# Side-chain substitutions in a minibinder against a Pseudomonas carboxypeptidase regulatory-like domain

The surface this binder covers is mostly β-strand, with loops at its edges, and it mixes asparagines with hydrophobic side chains. It belongs to a carboxypeptidase regulatory-like domain-containing protein from an unclassified Pseudomonas, and the 71-residue minibinder lays two helices across it.

Target: MTLSAPVFDPPGYKRDCVYVQGKGTPRTNIAIFQANSGNQLANVFCDENGHFSAILNINAIPGFTSGELTITARSALASDQSNWGPNQTLIVR

Starting binder: SELEKQYKDALSEEKSSLNELRNTRRNFLKSGGKKNARMIEEQYRASKKLALDHFKSEREKIEAEMKAAAQ

In silico complex, binder last:
């Protein structure tokens, strides 16, 4: 079974944490990473409508406190994984 | 059989999915997420409920098919 790559909704402002939302393969895990790195920022379960939301663990990024953050995601179910989704750039304040 | 493989795969998928959710919660809380602890817990609980409901339903469907096929 081929899993679809997750796509993020455009970001809104967040004051104390970074909230993201998007669409992915229903009923799979959505693993969210800092782009081009091994820094995993979240893992959540996509609902039956294909929607997910997550709070990103920016403390998992060494030395990062604020600024530009580029993320991507993939859907996963056991050993199956989607391609990486399109990058999304956030401004973390 | 194919059904037995599907059942075994469903168990493996559930374990992997729940482990990812638990590890994410643990790492988030360790990283000083005290300010966001309630939101971290709500994220975990919502995803866990969705995953548990899904995998339980999947197992029940496969079990029913296996019993019907054993006729």
């Amino acid at each position: 079974m081929t899993l679809s790559a997750p796509v993020f909704d455009p970001p809104g402002y967040k004051r104390d944490c970074v909230y993201v939302q998007g669409k992915g393969t229903p009923r799979t895990n959505i693993a969210i990473f800092q782009a081009n790195s091994g820094n995993q920022l979240a893992n959540v379960f996509c609902d039956e409508n294909g929607h997910f939301s997550a709070i990103l663990n920016i403390n998992a990024i060494p030395g990062f406190t604020s600024g530009e953050l580029t993320i991507t995601a993939r859907s996963a179910l056991a050993s199956d994984q989607s391609n990486w989704g399109p990058n999304q750039t956030l401004i973390v304040r | 059989s194919e059904l037995e493989k599907q059942y075994k795969d469903a168990l493996s998928e559930e374990k992997s999915s729940l482990n990812e959710l638990r590890n994410t919660r643990r790492n988030f809380l360790k990283s000083g997420g005290k300010k966001n602890a309630r939101m971290i817990e709500e994220q975990y609980r919502a995803s866990k409920k969705l995953a548990l409901d899904h995998f339980k339903s999947e197992r029940e469907k496969i079990e029913a098919e296996m019993k019907a096929a054993a006729q």

However believable they look, the structures and binding effects here are computed, not measured. Each variant makes one substitution in the current lead, initially the starting binder, and is compared with it.

## E20H

The predicted effect of E20H is negative. Glu20, in binder helix 1, hydrogen-bonds to target Asn43, while the histidine variant has no reliable pose. A rigid ring may be unable to reproduce the carboxylate's bonding geometry, so glutamate stays.

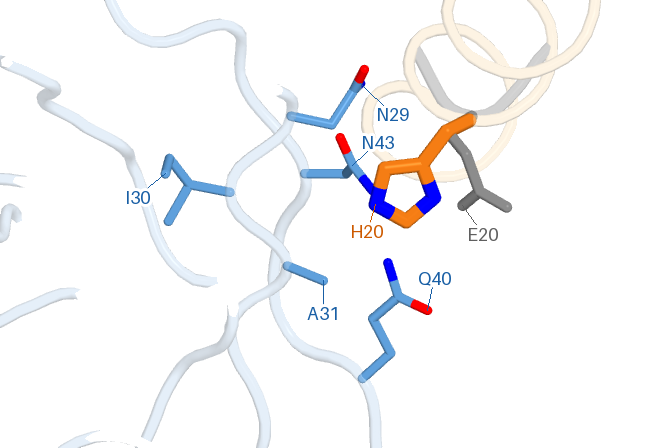
E20H laid onto the earlier pose near target Asn29, Gln40 and Asn43, with the old side chain gray, the new one orange and target residues blue. Each close-up shows one of several predicted models, with close polar atoms joined by dashes; the text counts only contacts that most of the models share.

## E13Q

E13Q gives a far better predicted binder and becomes the current lead. Both glutamate and glutamine at this helix 1 position rest against target Leu77, so the contacts don't explain the gain. Possibly a neutral amide costs less than a charge to shield from water beside a leucine.

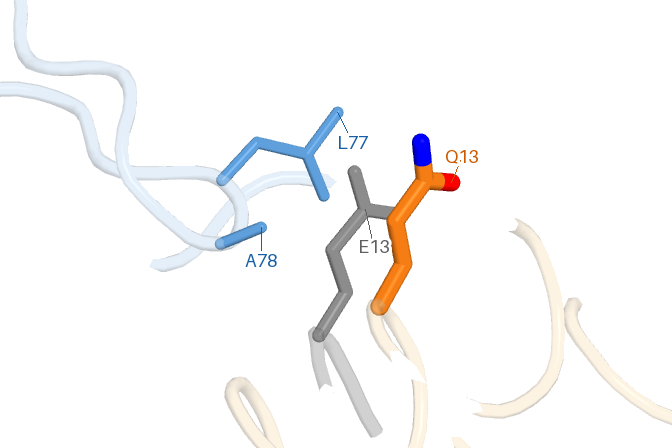
E13Q beside target Leu77 and Ala78.

## L50F

With L50F, the design ranks far worse. Leu50, in binder helix 2, lies against target Phe45 and Asp47, but the phenylalanine variant cannot be placed with confidence. Pairing aromatic rings can be favorable, yet this spot may lack room for a broad, stiff side chain. Leucine is kept.

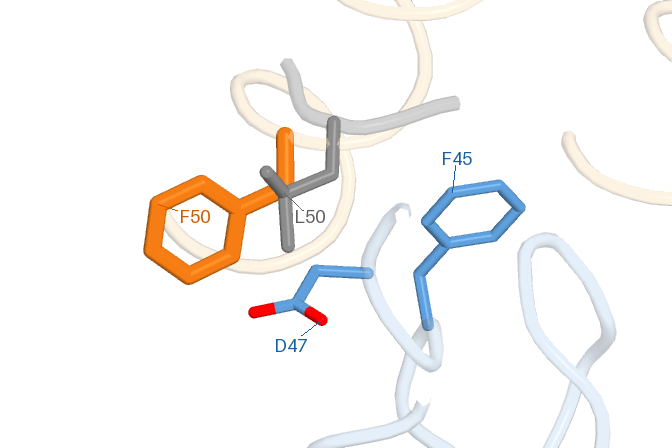
L50F with target Phe45 and Asp47.

## E20D

E20D is expected to make a stronger binder, and it joins Gln13 in the current lead. Glu20 touches target Asn29 and hydrogen-bonds to Asn43. Asp20 hydrogen-bonds to both and adds a backbone-mediated bond with Asn43. Nearby, binder Leu21 gains contact with Asn29, and Thr24 gains a hydrogen bond to Asn43. A shorter carboxylate seems to fit these amides better than either glutamate or histidine.

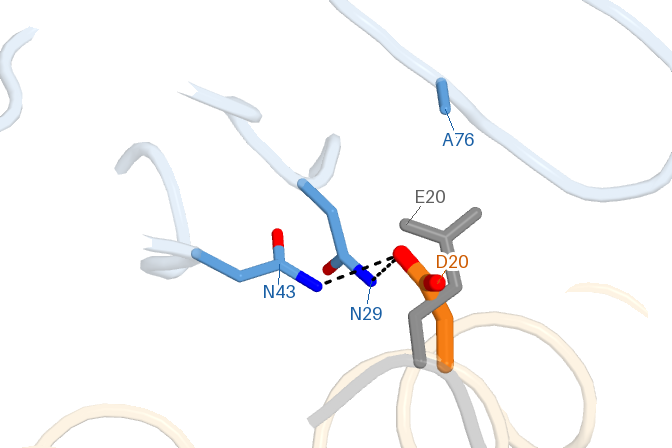
E20D with target Asn29, Asn43 and Ala76.

## R45K

R45K leaves the ranking essentially unchanged and is not adopted. Neither arginine nor lysine at this helix 2 position makes lasting contact with the target. Both carry a positive charge, so there is little reason for the interface to respond.

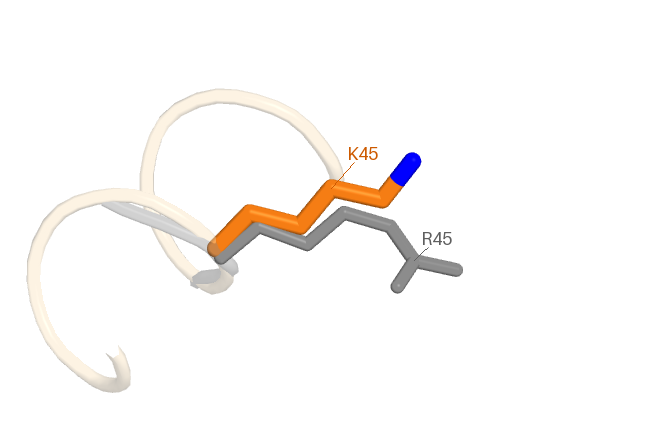
R45K, with no target residue close enough to be drawn.

## S16A

The predicted effect of S16A is neutral. Ser16, in binder helix 1, touches target Ala78 and hydrogen-bonds to its backbone. Alanine keeps the contact but has no hydroxyl to make the bond, which suggests the bond contributes little. The lead retains serine.

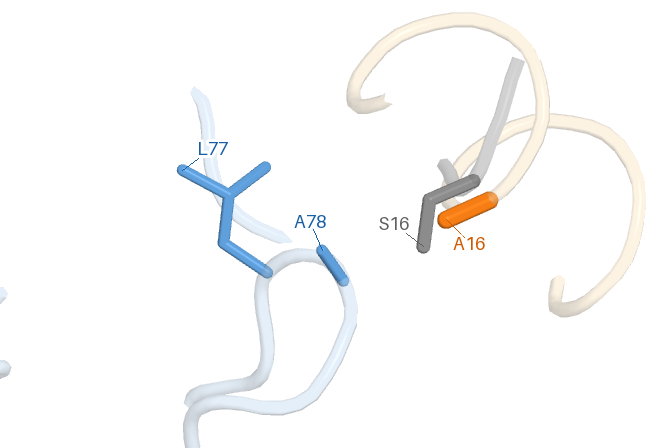
S16A next to target Leu77 and Ala78.

## L21I

L21I ranks about level with the current lead. Leu21, in helix 1, sits against target Asn29, Asn43 and Val44, whereas isoleucine meets Phe45 in a shifted pose. Binder Asp20 loses its hydrogen bonds to Asn29 and Asn43 but still touches Asn43. Binder Thr24 picks up contact with Ala42 and a bond to the Asn43 backbone. These gains and losses may cancel, and leucine stays.

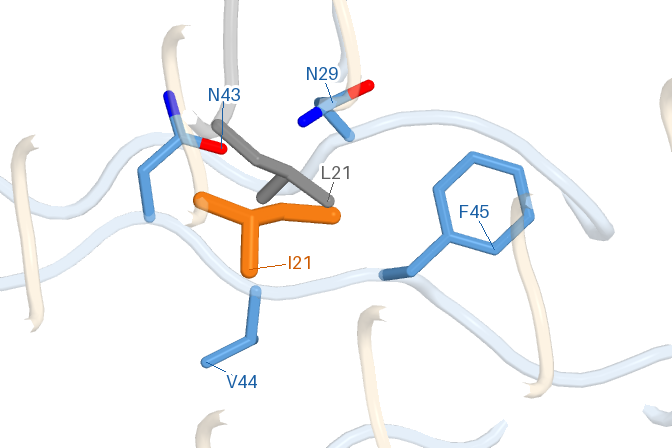
L21I among target Asn29, Asn43, Val44 and Phe45.

## S47R

S47R produces a much poorer predicted binder and is dropped. Ser47, in helix 2, nestles against target Val44 and Phe45 and hydrogen-bonds to the Phe45 backbone. With arginine, no dependable pose emerges. A serine bonded to the target's main chain implies a close approach, probably too close for a long, charged side chain.

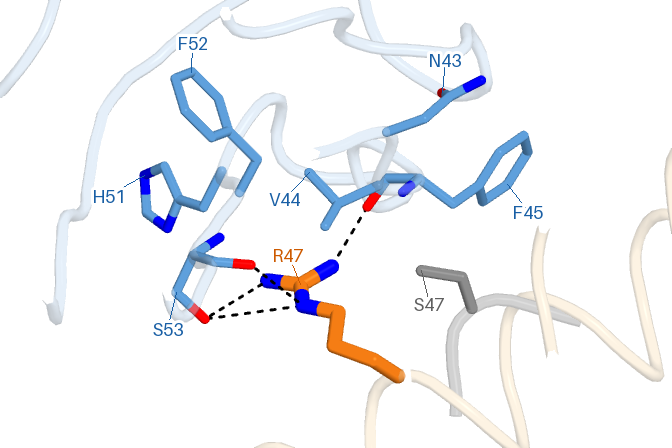
S47R with target residues including Asn43, Val44, Phe45 and Ser53.

## L21F

For L21F, the predicted effect is strongly negative. Where binder Leu21 fits against target Asn29, Asn43 and Val44, phenylalanine only grazes these and Phe45. The pose shifts, costing binder Ser17 its backbone-mediated bond with Asn29 and Asp20 its side-chain bonds to Asn29 and Asn43.

New contacts form from binder Ser31 to target Asn59 and from binder Lys35 to Ile58 and Asn59, but evidently do not compensate. Since isoleucine is tolerated, the ring's bulk is the likely problem. Leu21 remains.

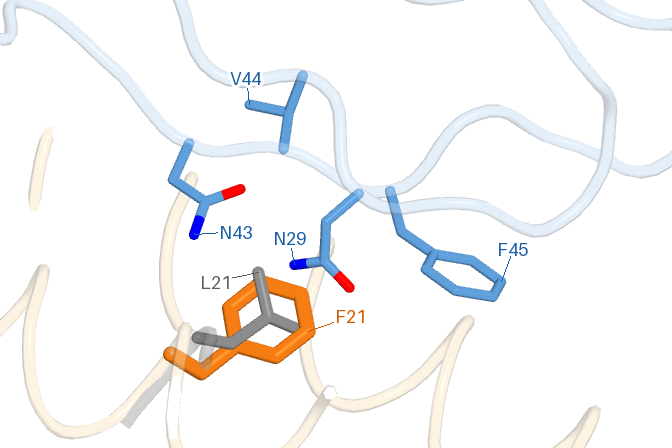
L21F with target Asn29, Asn43, Val44 and Phe45.

## E58M

E58M makes no appreciable difference to the ranking. Glu58, in binder helix 2, forms a salt bridge with target Arg27, while methionine finds no stable partner. Salt bridges exposed to water often add little, which may be the case here. Glutamate is retained.

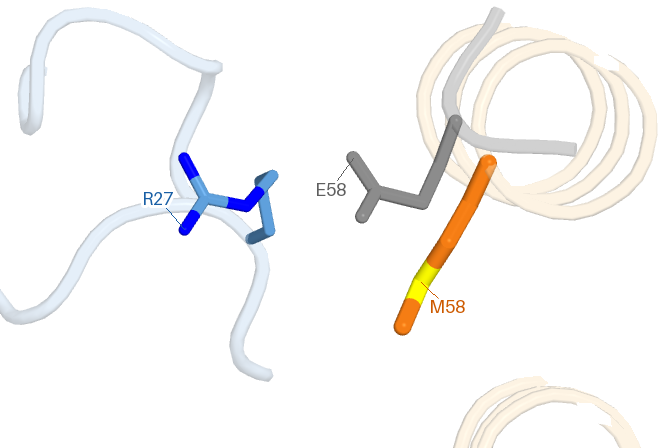
E58M near target Arg27.

## H54T

The design ranks better with H54T, which is carried forward alongside Gln13 and Asp20. His54, in helix 2, contacts target Phe45, Asp47 and Glu48. Threonine keeps Phe45 and Glu48 and exchanges Asp47 for Arg27. Binder Leu50 gains contact with Asp47, while Ser47 stops packing against Phe45. The smaller side chain may let the helix settle more comfortably, though this reshuffling offers no single clear cause.

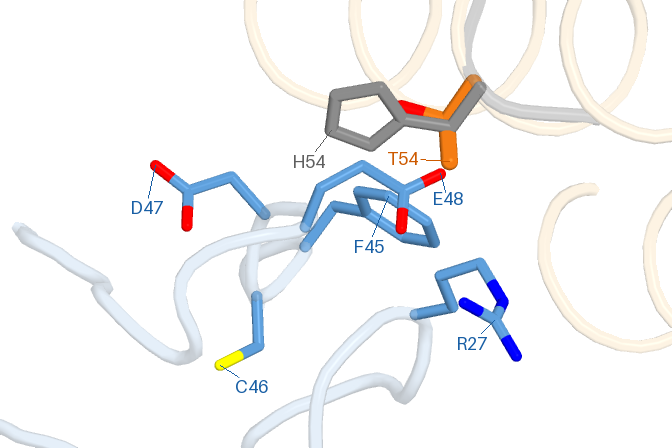
H54T with target Arg27, Phe45, Asp47 and Glu48.

## L50Q

L50Q is neither a better nor a poorer predicted binder, so leucine stays. Glutamine holds on to target Phe45 but gives up leucine's contact with Asp47. This helix 2 site apparently accepts a flexible polar side chain, which points to shape as the trouble with phenylalanine.

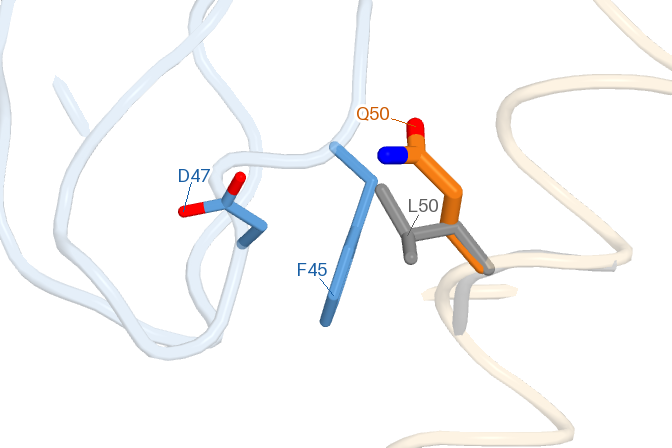
L50Q beside target Phe45 and Asp47.

## Q43L

Q43L is expected to be a much weaker binder and is set aside. Gln43, in helix 2, lies against target Val44 and Ala54 and hydrogen-bonds to the Ile55 backbone. The leucine variant's pose is too uncertain to interpret. Although the neighbors are hydrophobic, leucine cannot supply that bond and could leave a buried backbone group without a partner.

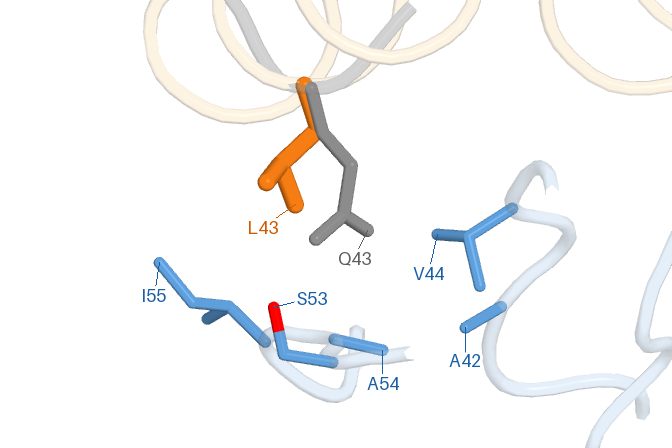
Q43L laid onto the earlier pose near target Val44, Ala54 and Ile55.

## T24H

T24H ranks far below the current lead, which keeps threonine. Thr24, in helix 1, both touches and hydrogen-bonds to target Asn43. Histidine bonds to Gln40 instead and contacts Gln40, Ala42 and Asn43. Its wider reach does not help, perhaps because the Asn43 bond matters more or because the ring crowds the strand.

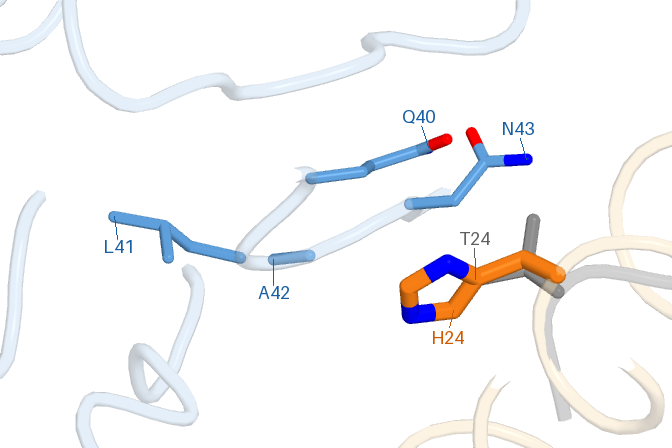
T24H with target Gln40, Leu41, Ala42 and Asn43.

## S16G

S16G has no clear predicted effect. Glycine loses both the hydrogen bond and the packing that binder Ser16 has with target Ala78. Together with the alanine result, this suggests the helix 1 position adds little to the interface. Serine again stays.

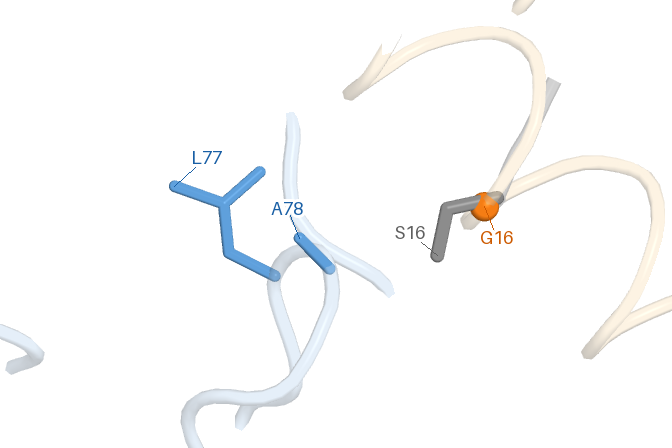
S16G near target Leu77 and Ala78.

## L50M

With L50M, the ranking is much the same, and the substitution is not taken up. Methionine preserves leucine's contacts with target Phe45 and Asp47, and binder Ser47, also in helix 2, regains its packing against Phe45. Like glutamine, methionine can presumably bend into a space that does not suit phenylalanine.

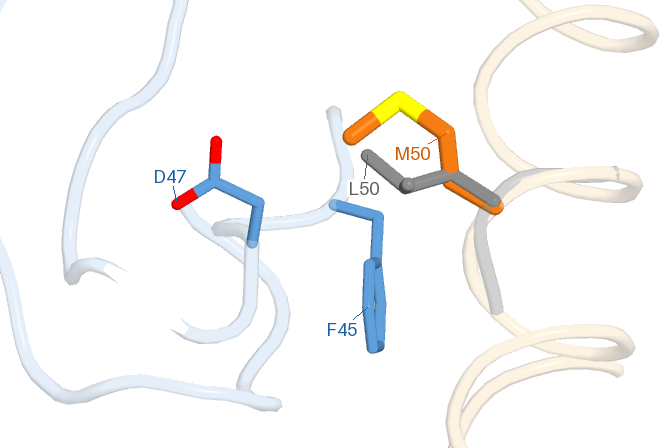
L50M against target Phe45 and Asp47.

## The resulting design

The best design combines E13Q, E20D and H54T. It ranks far better than the starting binder, and its interface is predicted with confidence.

Final binder: SELEKQYKDALSQEKSSLNDLRNTRRNFLKSGGKKNARMIEEQYRASKKLALDTFKSEREKIEAEMKAAAQ

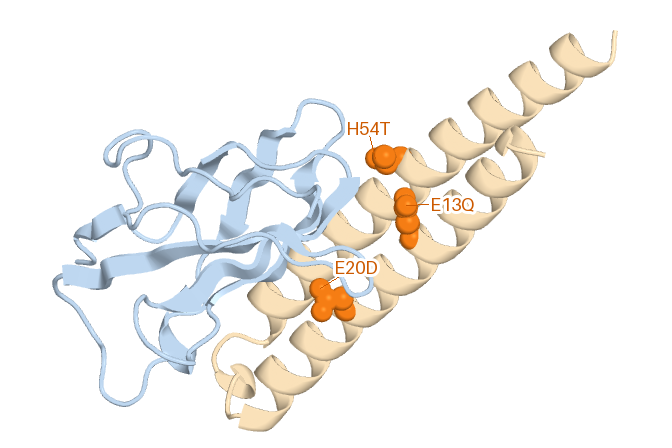
The whole final complex, with the target pale blue, the binder pale orange and side chains that differ from the start as orange spheres.

## What the predictions favor

On binder helix 1, the predictions favor neutral glutamine over glutamate at position 13, beside target Leu77. Target Asn29 and Asn43 suit short hydrogen-bonding partners: Asp20 and Thr24, along with the untested Ser17. Position 21 takes a medium aliphatic side chain, either leucine or isoleucine.

On helix 2, they favor Gln43 and Ser47, which hydrogen-bond to the target backbone at Ile55 and Phe45. Against Phe45, compact threonine is preferred to histidine at position 54, while position 50 accepts leucine, methionine or glutamine. Binder Phe28, Asn36, Met39, Ala51 and Phe55 also contact the target but are untested. Positions 16, 45 and 58 tolerate the substitutions tried.

The main thing to avoid is added bulk where the helices meet the strands: rings at binder positions 20, 21, 24 and 50, and arginine at 47. The predictions also disfavor trading the amide of Gln43 for a hydrophobic leucine.